Interviewer: The target is the SseB protein N-terminal domain-containing protein from bacteria, and the binder is an antibody Fv, a heavy-chain and a light-chain variable domain. Residues are numbered sequentially along each chain.

Target sequence: MAAFIKQANTYFVALYPQSGGSGRINFYCADDYRLYVIFTEDAASSTNTFNAGTKTGVAYADIVHFPYYIDLARNEKPVNVTFNPDATPPRFVIHSNEPIGEGEM

Starting design: VH: QVQLQESGPGLVKPSETLSLTCAVSGYSISKWLYLGWIRQPPGKGLEWIGSIDFDGLTNYNPSLKSRVTISVDTSKNQFSLKLSSVTAADTAVYYCAGDLLEDDGSENWGQGTLVTVSS VL: QSVLTQPPSVSAAPGQKVTISCSGSSSNIGSGSVSWYQQLPGTAPKRLIYDSSKRPSGIPDRFSGSKSGTSATLGITGLQTGDEADYYCGTREPFDIVVFGGGTKLEIK

Interviewer: How does the starting design sit on the target?

Designer: First, a caution: everything we discuss, poses and rankings alike, comes from computer models, and nothing has been measured at the bench. In the modelled pose, the antibody covers a strand-rich face of the target and the loop at Ala52 to Thr54. That face carries positive charge at the target's Arg24, Arg34 and Lys55, a negative charge at its Asp32, and aromatic residues such as Phe12, Tyr28 and Tyr36. From the heavy-chain, Asp53 and Asp55 form salt bridges with Arg24, while Glu102 pairs with Arg34. From the light-chain, Asp51 pairs with Lys55, Arg92 with Asp32, and Asp96 with Arg34. Light-chain Phe95 lies against Phe12 and Tyr28. This design is our first template, and any variant predicted to be better replaces it.

Interviewer: Tell me plainly whether glutamate in place of light-chain Asp96 helps or harms the binder's binding.

Designer: Asp96 is in the third light-chain loop. It hydrogen-bonds to the target's Tyr28 and Tyr36, rests against Tyr28 and forms a salt bridge with Arg34. The mutation harms, by the prediction, and the template stays. The variant's modelled pose is too uncertain to read contacts from. Glutamate keeps the negative charge and is only slightly longer, so I can't explain the drop.

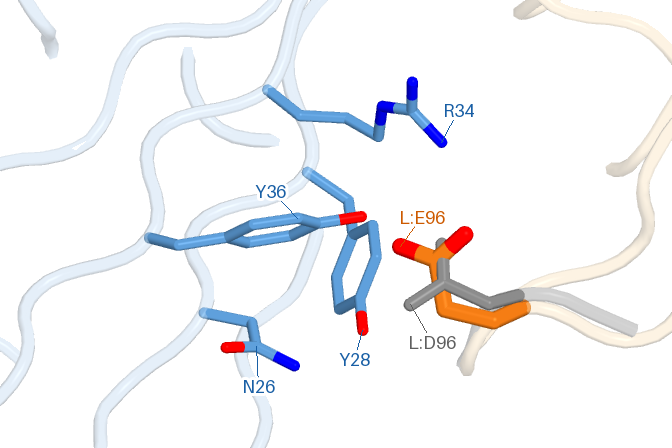
Glutamate in place of light-chain Asp96, laid onto the earlier pose, with the old side chain gray, the new one orange and the target's Asn26, Tyr28, Arg34 and Tyr36 blue. These views use one predicted model apiece and draw its polar contacts as dashes; some don't hold up in repeat predictions, and the text doesn't count them.

Interviewer: I hope you don't mind my asking, but does glycine in place of light-chain Asp51 reduce how well the binder holds onto the target?

Designer: Asp51, in the second light-chain loop, forms a salt bridge with the target's Lys55. Yes, the predicted hold is reduced, and the template is unchanged. The model settles on no reliable pose here either. A likely reason is that glycine has no side chain, so nothing is left to pair with the lysine's charge.

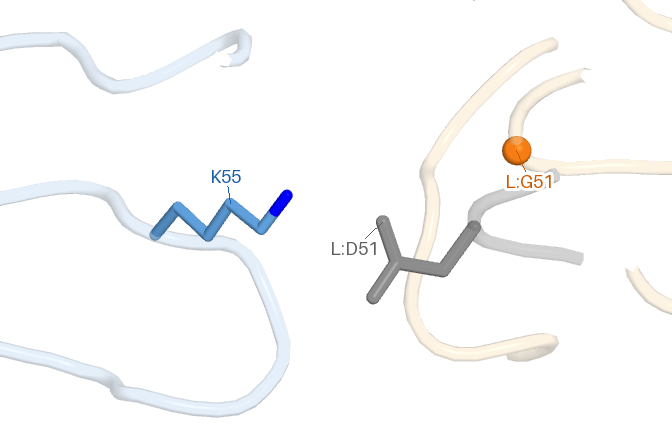
Glycine in place of light-chain Asp51, beside the target's Lys55.

Interviewer: Here is a statement: serine in place of light-chain Phe95 would impair recognition of the target. True?

Designer: Phe95 is in the third light-chain loop, against the target's Phe12 and Tyr28. True, recognition is predicted to be impaired, so the template stands. The new contacts can't be trusted, but serine is small and polar, and it probably can't replace the broad aromatic surface that phenylalanine offers those two rings.

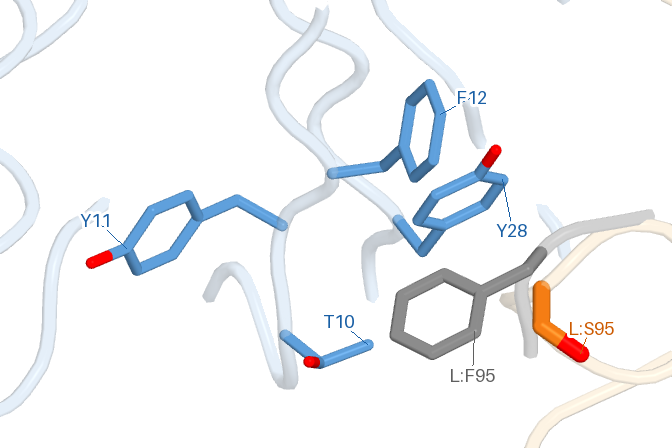
Serine in place of light-chain Phe95, laid onto the earlier pose, near the target's Thr10, Tyr11, Phe12 and Tyr28.

Interviewer: Back to light-chain Asp51, the partner of Lys55. Does leucine there help or harm?

Designer: It harms, according to the prediction, and we keep the template. Once more there is no dependable pose to inspect. Leucine has bulk, which glycine lacks, but it has no charge. My inference is that the missing negative charge opposite Lys55 is the common problem.

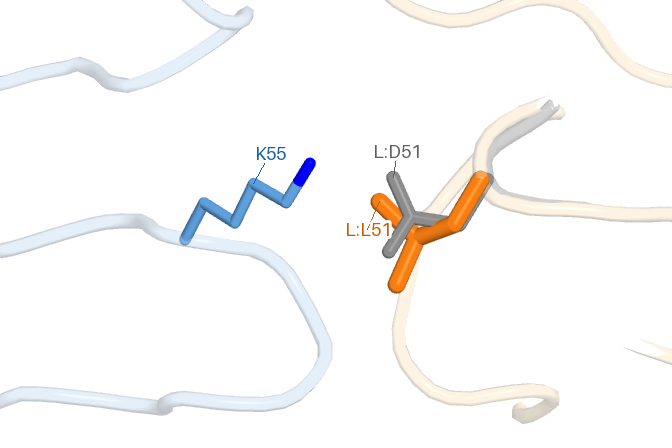
Leucine in place of light-chain Asp51, laid onto the earlier pose, beside the target's Lys55.

Interviewer: Does proline in place of heavy-chain Leu100 loosen the binder's hold?

Designer: Leu100 is in the third heavy-chain loop and has no steady contact with the target. No, the hold is predicted to become firmer, and this variant becomes the template. The backbone of Pro100 now hydrogen-bonds to the target's Asn51. Nearby, heavy-chain Leu33 reaches Asn51, and Asp55 gains a hydrogen bond to Tyr16. In exchange, heavy-chain Tyr34 gives up its contacts with Arg34 and Tyr36. Proline stiffens a backbone, which may help to hold the loop in a suitable shape, though that is only an inference.

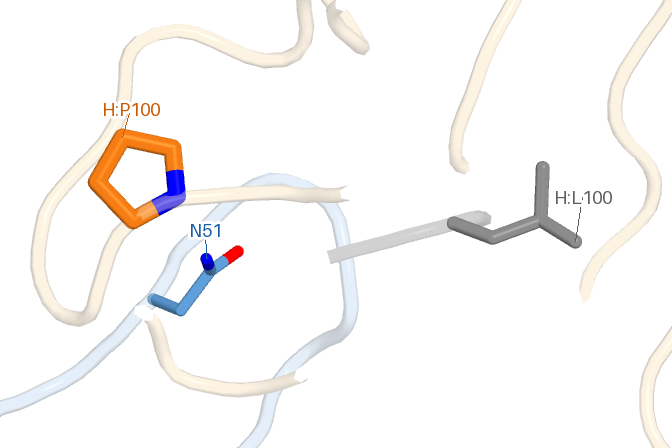
Proline in place of heavy-chain Leu100, with the old binder laid onto the new pose, near the target's Asn51.

Interviewer: Now glutamate in place of light-chain Asp96, on the new template. Would it impair recognition?

Designer: Asp96 still bonds to Tyr28 and Tyr36 and pairs with Arg34. Not true this time; predicted recognition stays about steady, and the template is kept. Glu96 holds all of those contacts and also touches Tyr36. Elsewhere, light-chain Arg92 loses its salt bridge with the target's Asp32, and Phe95 leaves Thr10. Keeping the acid probably preserves the local chemistry, while the losses nearby may cancel any gain.

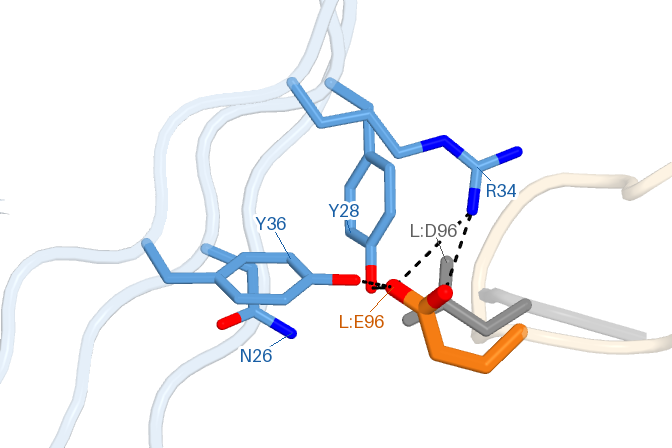
Glutamate in place of light-chain Asp96 on the proline-bearing template, near the target's Asn26, Tyr28, Arg34 and Tyr36.

Interviewer: Does aspartate in place of light-chain Gly32 help or harm?

Designer: Gly32 is in the first light-chain loop and only grazes the target's Asp32. Neither, really: the prediction is about level, so the template remains. The new Asp32 of the light-chain forms a salt bridge with the target's Arg34, but it also sits close to the target's Asp32, which has the same charge. Light-chain Arg92 loses its own salt bridge there. I infer that attraction and repulsion roughly offset each other.

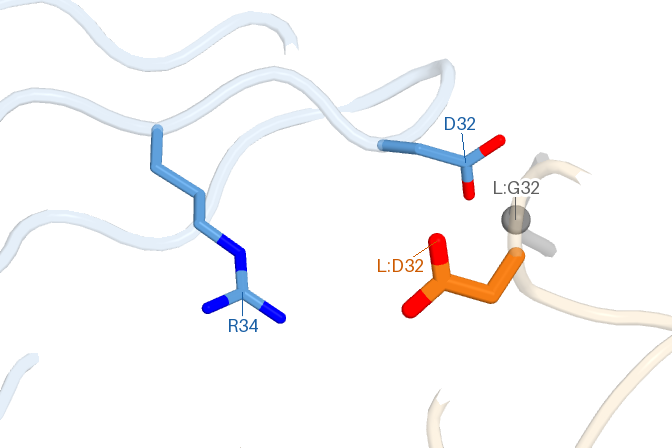
Aspartate in place of light-chain Gly32, near the target's Asp32 and Arg34.

Interviewer: And histidine in place of that same Gly32: does it reduce the hold?

Designer: The starting point is the same, a glycine with only a marginal contact. No, the hold is predicted to become firmer, and histidine joins proline in the template. His32 hydrogen-bonds to the target's Asp32 and lies against it. Heavy-chain Asp103 also gains a backbone-to-backbone hydrogen bond with Ala52, while light-chain Phe95 comes away from Phe12. The likely advantage is a polar side chain that can bond to the target's aspartate without bringing a second negative charge.

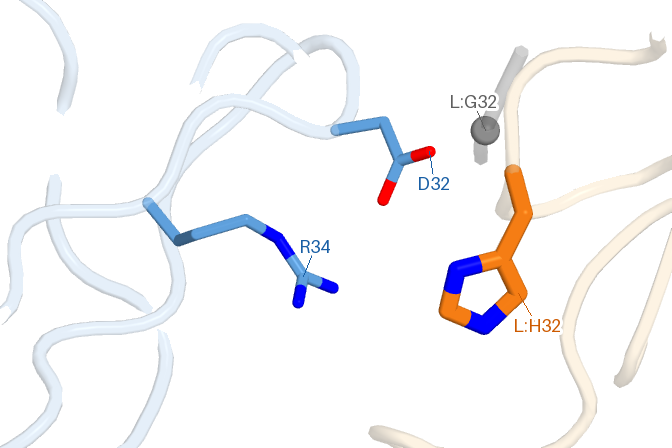
Histidine in place of light-chain Gly32, near the target's Asp32 and Arg34.

Interviewer: Next, two light-chain mutations together: glycine in place of Ser33 and tyrosine in place of Arg92. Would they impair recognition?

Designer: Ser33, in the first loop, hydrogen-bonds to the target's Lys55 and, through its backbone, to Asp32. Arg92, in the third loop, forms a salt bridge with Asp32 and lies against Arg34. True, recognition is predicted to be badly impaired, and the template holds. Gly33 keeps only the backbone bond, and Tyr92 keeps only the contact with Arg34. The lost charge pair with Asp32 is a plausible cause, but the two mutations can't be separated.

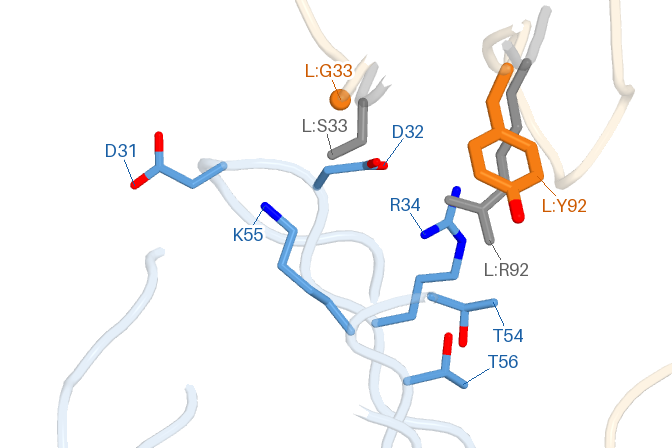
Glycine in place of light-chain Ser33 and tyrosine in place of light-chain Arg92, near the target's Asp31, Asp32, Arg34, Thr54, Lys55 and Thr56.

Interviewer: Does asparagine in place of heavy-chain Asp99 help or harm?

Designer: Asp99, in the third heavy-chain loop, makes only a slight contact with the target's Asn51. Neither, by the prediction, which is about level; the template stays. Asn99 makes the same slight contact. Heavy-chain Asp103 trades its backbone bond with Ala52 for hydrogen bonds to Asn51 and the backbone of Gly53. A residue with so little contact probably has little to lose.

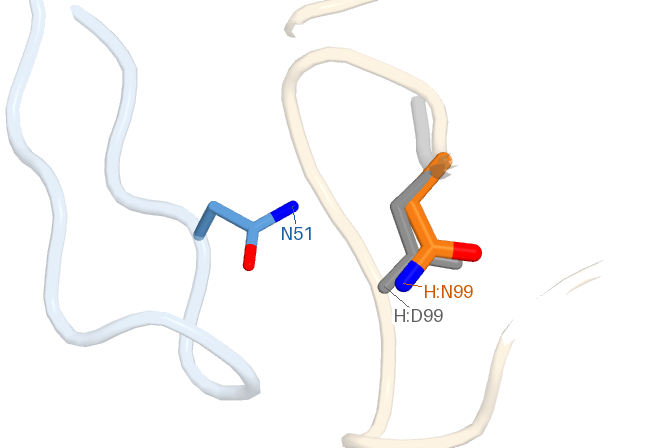
Asparagine in place of heavy-chain Asp99, near the target's Asn51.

Interviewer: Another pair, both heavy-chain: isoleucine in place of Leu57 and glutamate in place of Leu101. Do they reduce the hold?

Designer: Leu57, in the second loop, lies against the target's Phe12 and Arg24. Leu101, in the third, touches Thr49 and shares a backbone-to-backbone hydrogen bond with Asn51. Yes, the predicted hold drops sharply, so the template is unchanged. Ile57 touches Tyr16 instead, and Glu101 keeps Thr49 but loses the bond with Asn51. Heavy-chain Phe54 also leaves Ile38 and Val58. Putting a charge in place of a greasy leucine may be costly, but the pair doesn't show which mutation matters more.

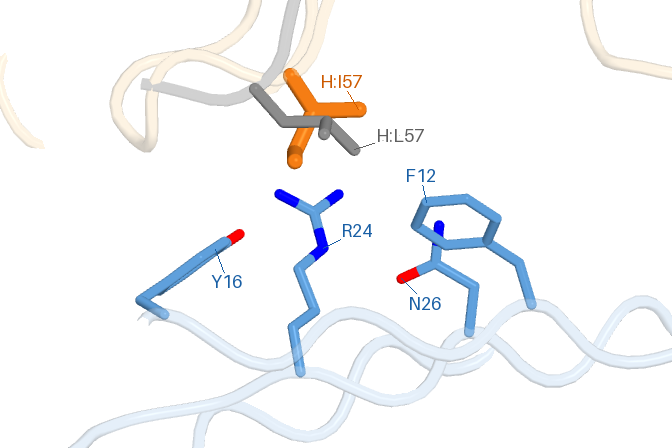
Isoleucine in place of heavy-chain Leu57, from the paired variant, near the target's Phe12, Tyr16, Arg24 and Asn26.

Interviewer: Consider glutamate in place of heavy-chain Asp55 together with tryptophan in place of light-chain Asp51. Would this impair recognition?

Designer: Heavy-chain Asp55 pairs with the target's Arg24 and hydrogen-bonds to Tyr16; light-chain Asp51 pairs with Lys55. True, predicted recognition is far worse, and the template survives. Glu55 now touches only Ile38. Trp51 covers Phe50, Ala52 and Lys55 and bonds to the backbone of Ala52. Both salt bridges are gone, which probably outweighs the added surface, though this variant can't divide the blame.

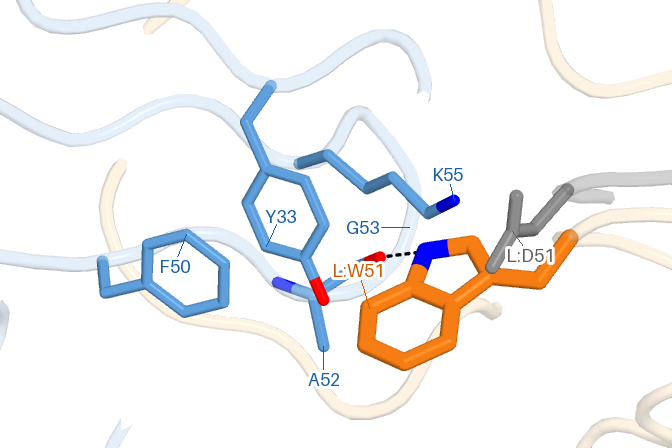
Tryptophan in place of light-chain Asp51, from the paired variant, near the target's Tyr33, Phe50, Ala52, Gly53 and Lys55.

Interviewer: Does phenylalanine in place of light-chain His32 help or harm?

Designer: His32 hydrogen-bonds to the target's Asp32 and lies against it. The mutation harms, by the prediction, and histidine stays in the template. Phe32 still touches Asp32 but can't hydrogen-bond to it through its side chain. Heavy-chain Leu101 also loses its backbone bond with Asn51. I infer that an aspartate is better served by a polar partner than by a purely greasy ring.

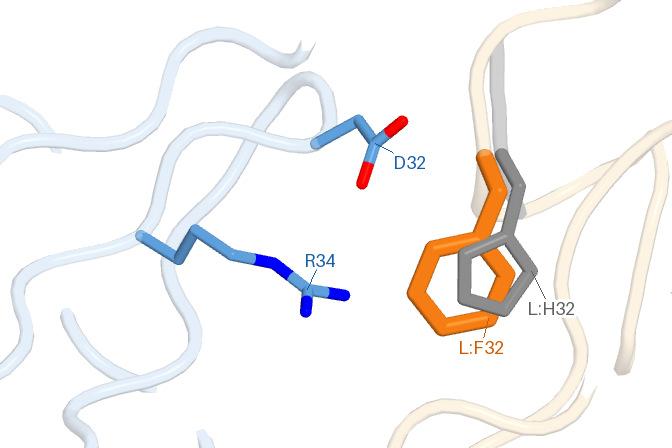
Phenylalanine in place of light-chain His32, near the target's Asp32 and Arg34.

Interviewer: Now serine in place of heavy-chain Asp103, with glutamate in place of light-chain Asp96. Does the pair reduce the hold?

Designer: Asp103 shares a backbone-to-backbone hydrogen bond with the target's Ala52. Asp96 currently bonds to Tyr28 and pairs with Arg34. No, the hold is predicted to become firmer, and both mutations enter the template. Ser103 keeps the backbone bond. Glu96 keeps its contacts and adds a hydrogen bond to Tyr36, while heavy-chain Leu57 leaves Phe12. That extra bond may help, but the credit can't be assigned to either mutation.

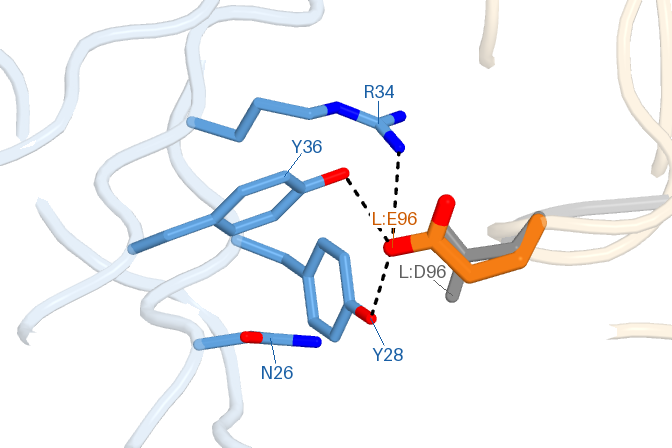
Glutamate in place of light-chain Asp96, from the paired variant, near the target's Asn26, Tyr28, Arg34 and Tyr36.

Interviewer: Would isoleucine in place of heavy-chain Asp53 impair recognition?

Designer: Asp53, in the second heavy-chain loop, forms a salt bridge with the target's Arg24. True, recognition is predicted to be impaired, so the template stays. Ile53 rests against Tyr36, and heavy-chain Tyr34 and light-chain Glu96 also gain contact with that tyrosine. The likely cost is the lost charge pair with Arg24, which the new packing doesn't seem to repay.

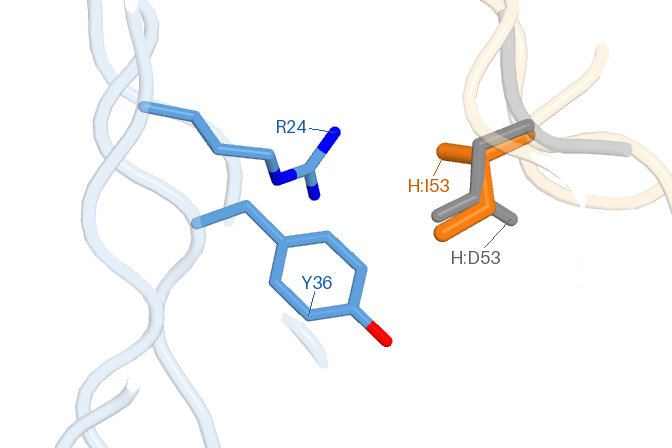
Isoleucine in place of heavy-chain Asp53, near the target's Arg24 and Tyr36.

Interviewer: Does histidine in place of heavy-chain Asn59 help or harm?

Designer: Asn59 belongs to the second heavy-chain loop but has no steady contact with the target. Neither, really; the prediction is about level, and the template is kept. His59 makes no steady contact either, which probably explains the small effect.

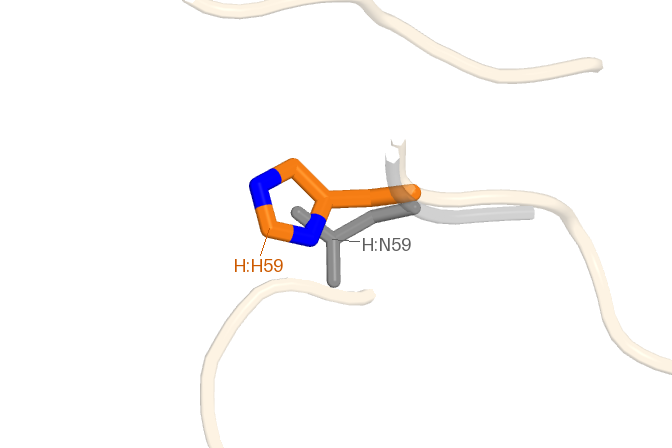
Histidine in place of heavy-chain Asn59, with no target residue close enough to be drawn.

Interviewer: Does tryptophan in place of light-chain Asp51, this time alone, reduce the hold?

Designer: Asp51 still pairs with Lys55 and lies against it. Yes, the predicted hold is reduced, and the template stands. Trp51 touches Phe50, Ala52 and Lys55 and bonds to the backbone of Ala52. Heavy-chain Leu57 even regains Phe12. As with glycine and leucine, the missing charge opposite Lys55 is the likeliest reason.

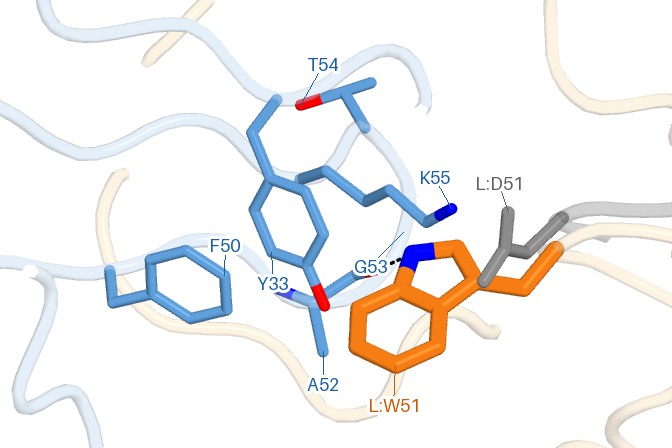
Tryptophan alone in place of light-chain Asp51, near the target's Tyr33, Phe50, Ala52, Gly53, Thr54 and Lys55.

Interviewer: Which design comes out on top?

Designer: The current template, with proline at heavy-chain 100, serine at heavy-chain 103, histidine at light-chain 32 and glutamate at light-chain 96. It is predicted to be far better than the starting design.

Final design: VH: QVQLQESGPGLVKPSETLSLTCAVSGYSISKWLYLGWIRQPPGKGLEWIGSIDFDGLTNYNPSLKSRVTISVDTSKNQFSLKLSSVTAADTAVYYCAGDPLESDGSENWGQGTLVTVSS VL: QSVLTQPPSVSAAPGQKVTISCSGSSSNIGSHSVSWYQQLPGTAPKRLIYDSSKRPSGIPDRFSGSKSGTSATLGITGLQTGDEADYYCGTREPFEIVVFGGGTKLEIK

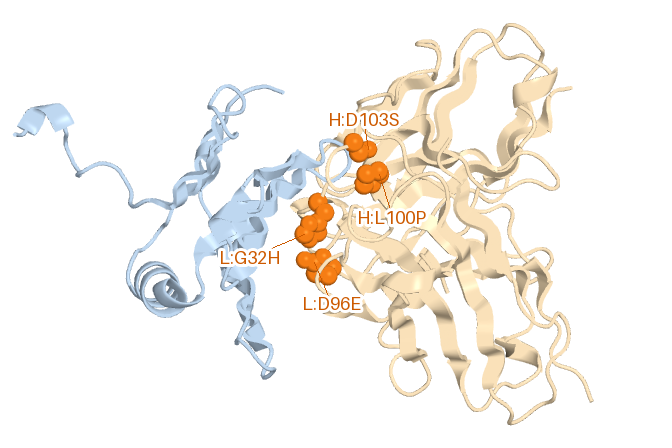
The whole final complex, with the target pale blue, the binder pale orange and the side chains that differ from the start shown as orange spheres.

Interviewer: What does this target want from a binder?

Designer: The predictions favor matching its charges. Keep an acid at light-chain 51 for Lys55, since glycine, leucine and tryptophan all fare worse there. Keep one at heavy-chain 53 for Arg24. Heavy-chain Asp55 also pairs with Arg24, but its swap to glutamate was tried only in a pair. Light-chain 96 needs to reach Arg34 and the tyrosines; aspartate and glutamate both can, though glutamate's results vary with the template.

For the target's Asp32, light-chain 32 favors a polar, hydrogen-bonding side chain such as histidine over glycine, a second acid or a greasy ring. Arg92 appears useful there too, although it was changed only together with Ser33.

Keep the aromatic ring at light-chain 95, and proline at heavy-chain 100. Leucines at heavy-chain 57 and 101 look worth keeping, with the doubt that comes from a paired test. Heavy-chain 59 and 99 tolerate the changes tried. Above all, avoid trading a salt bridge for extra greasy surface.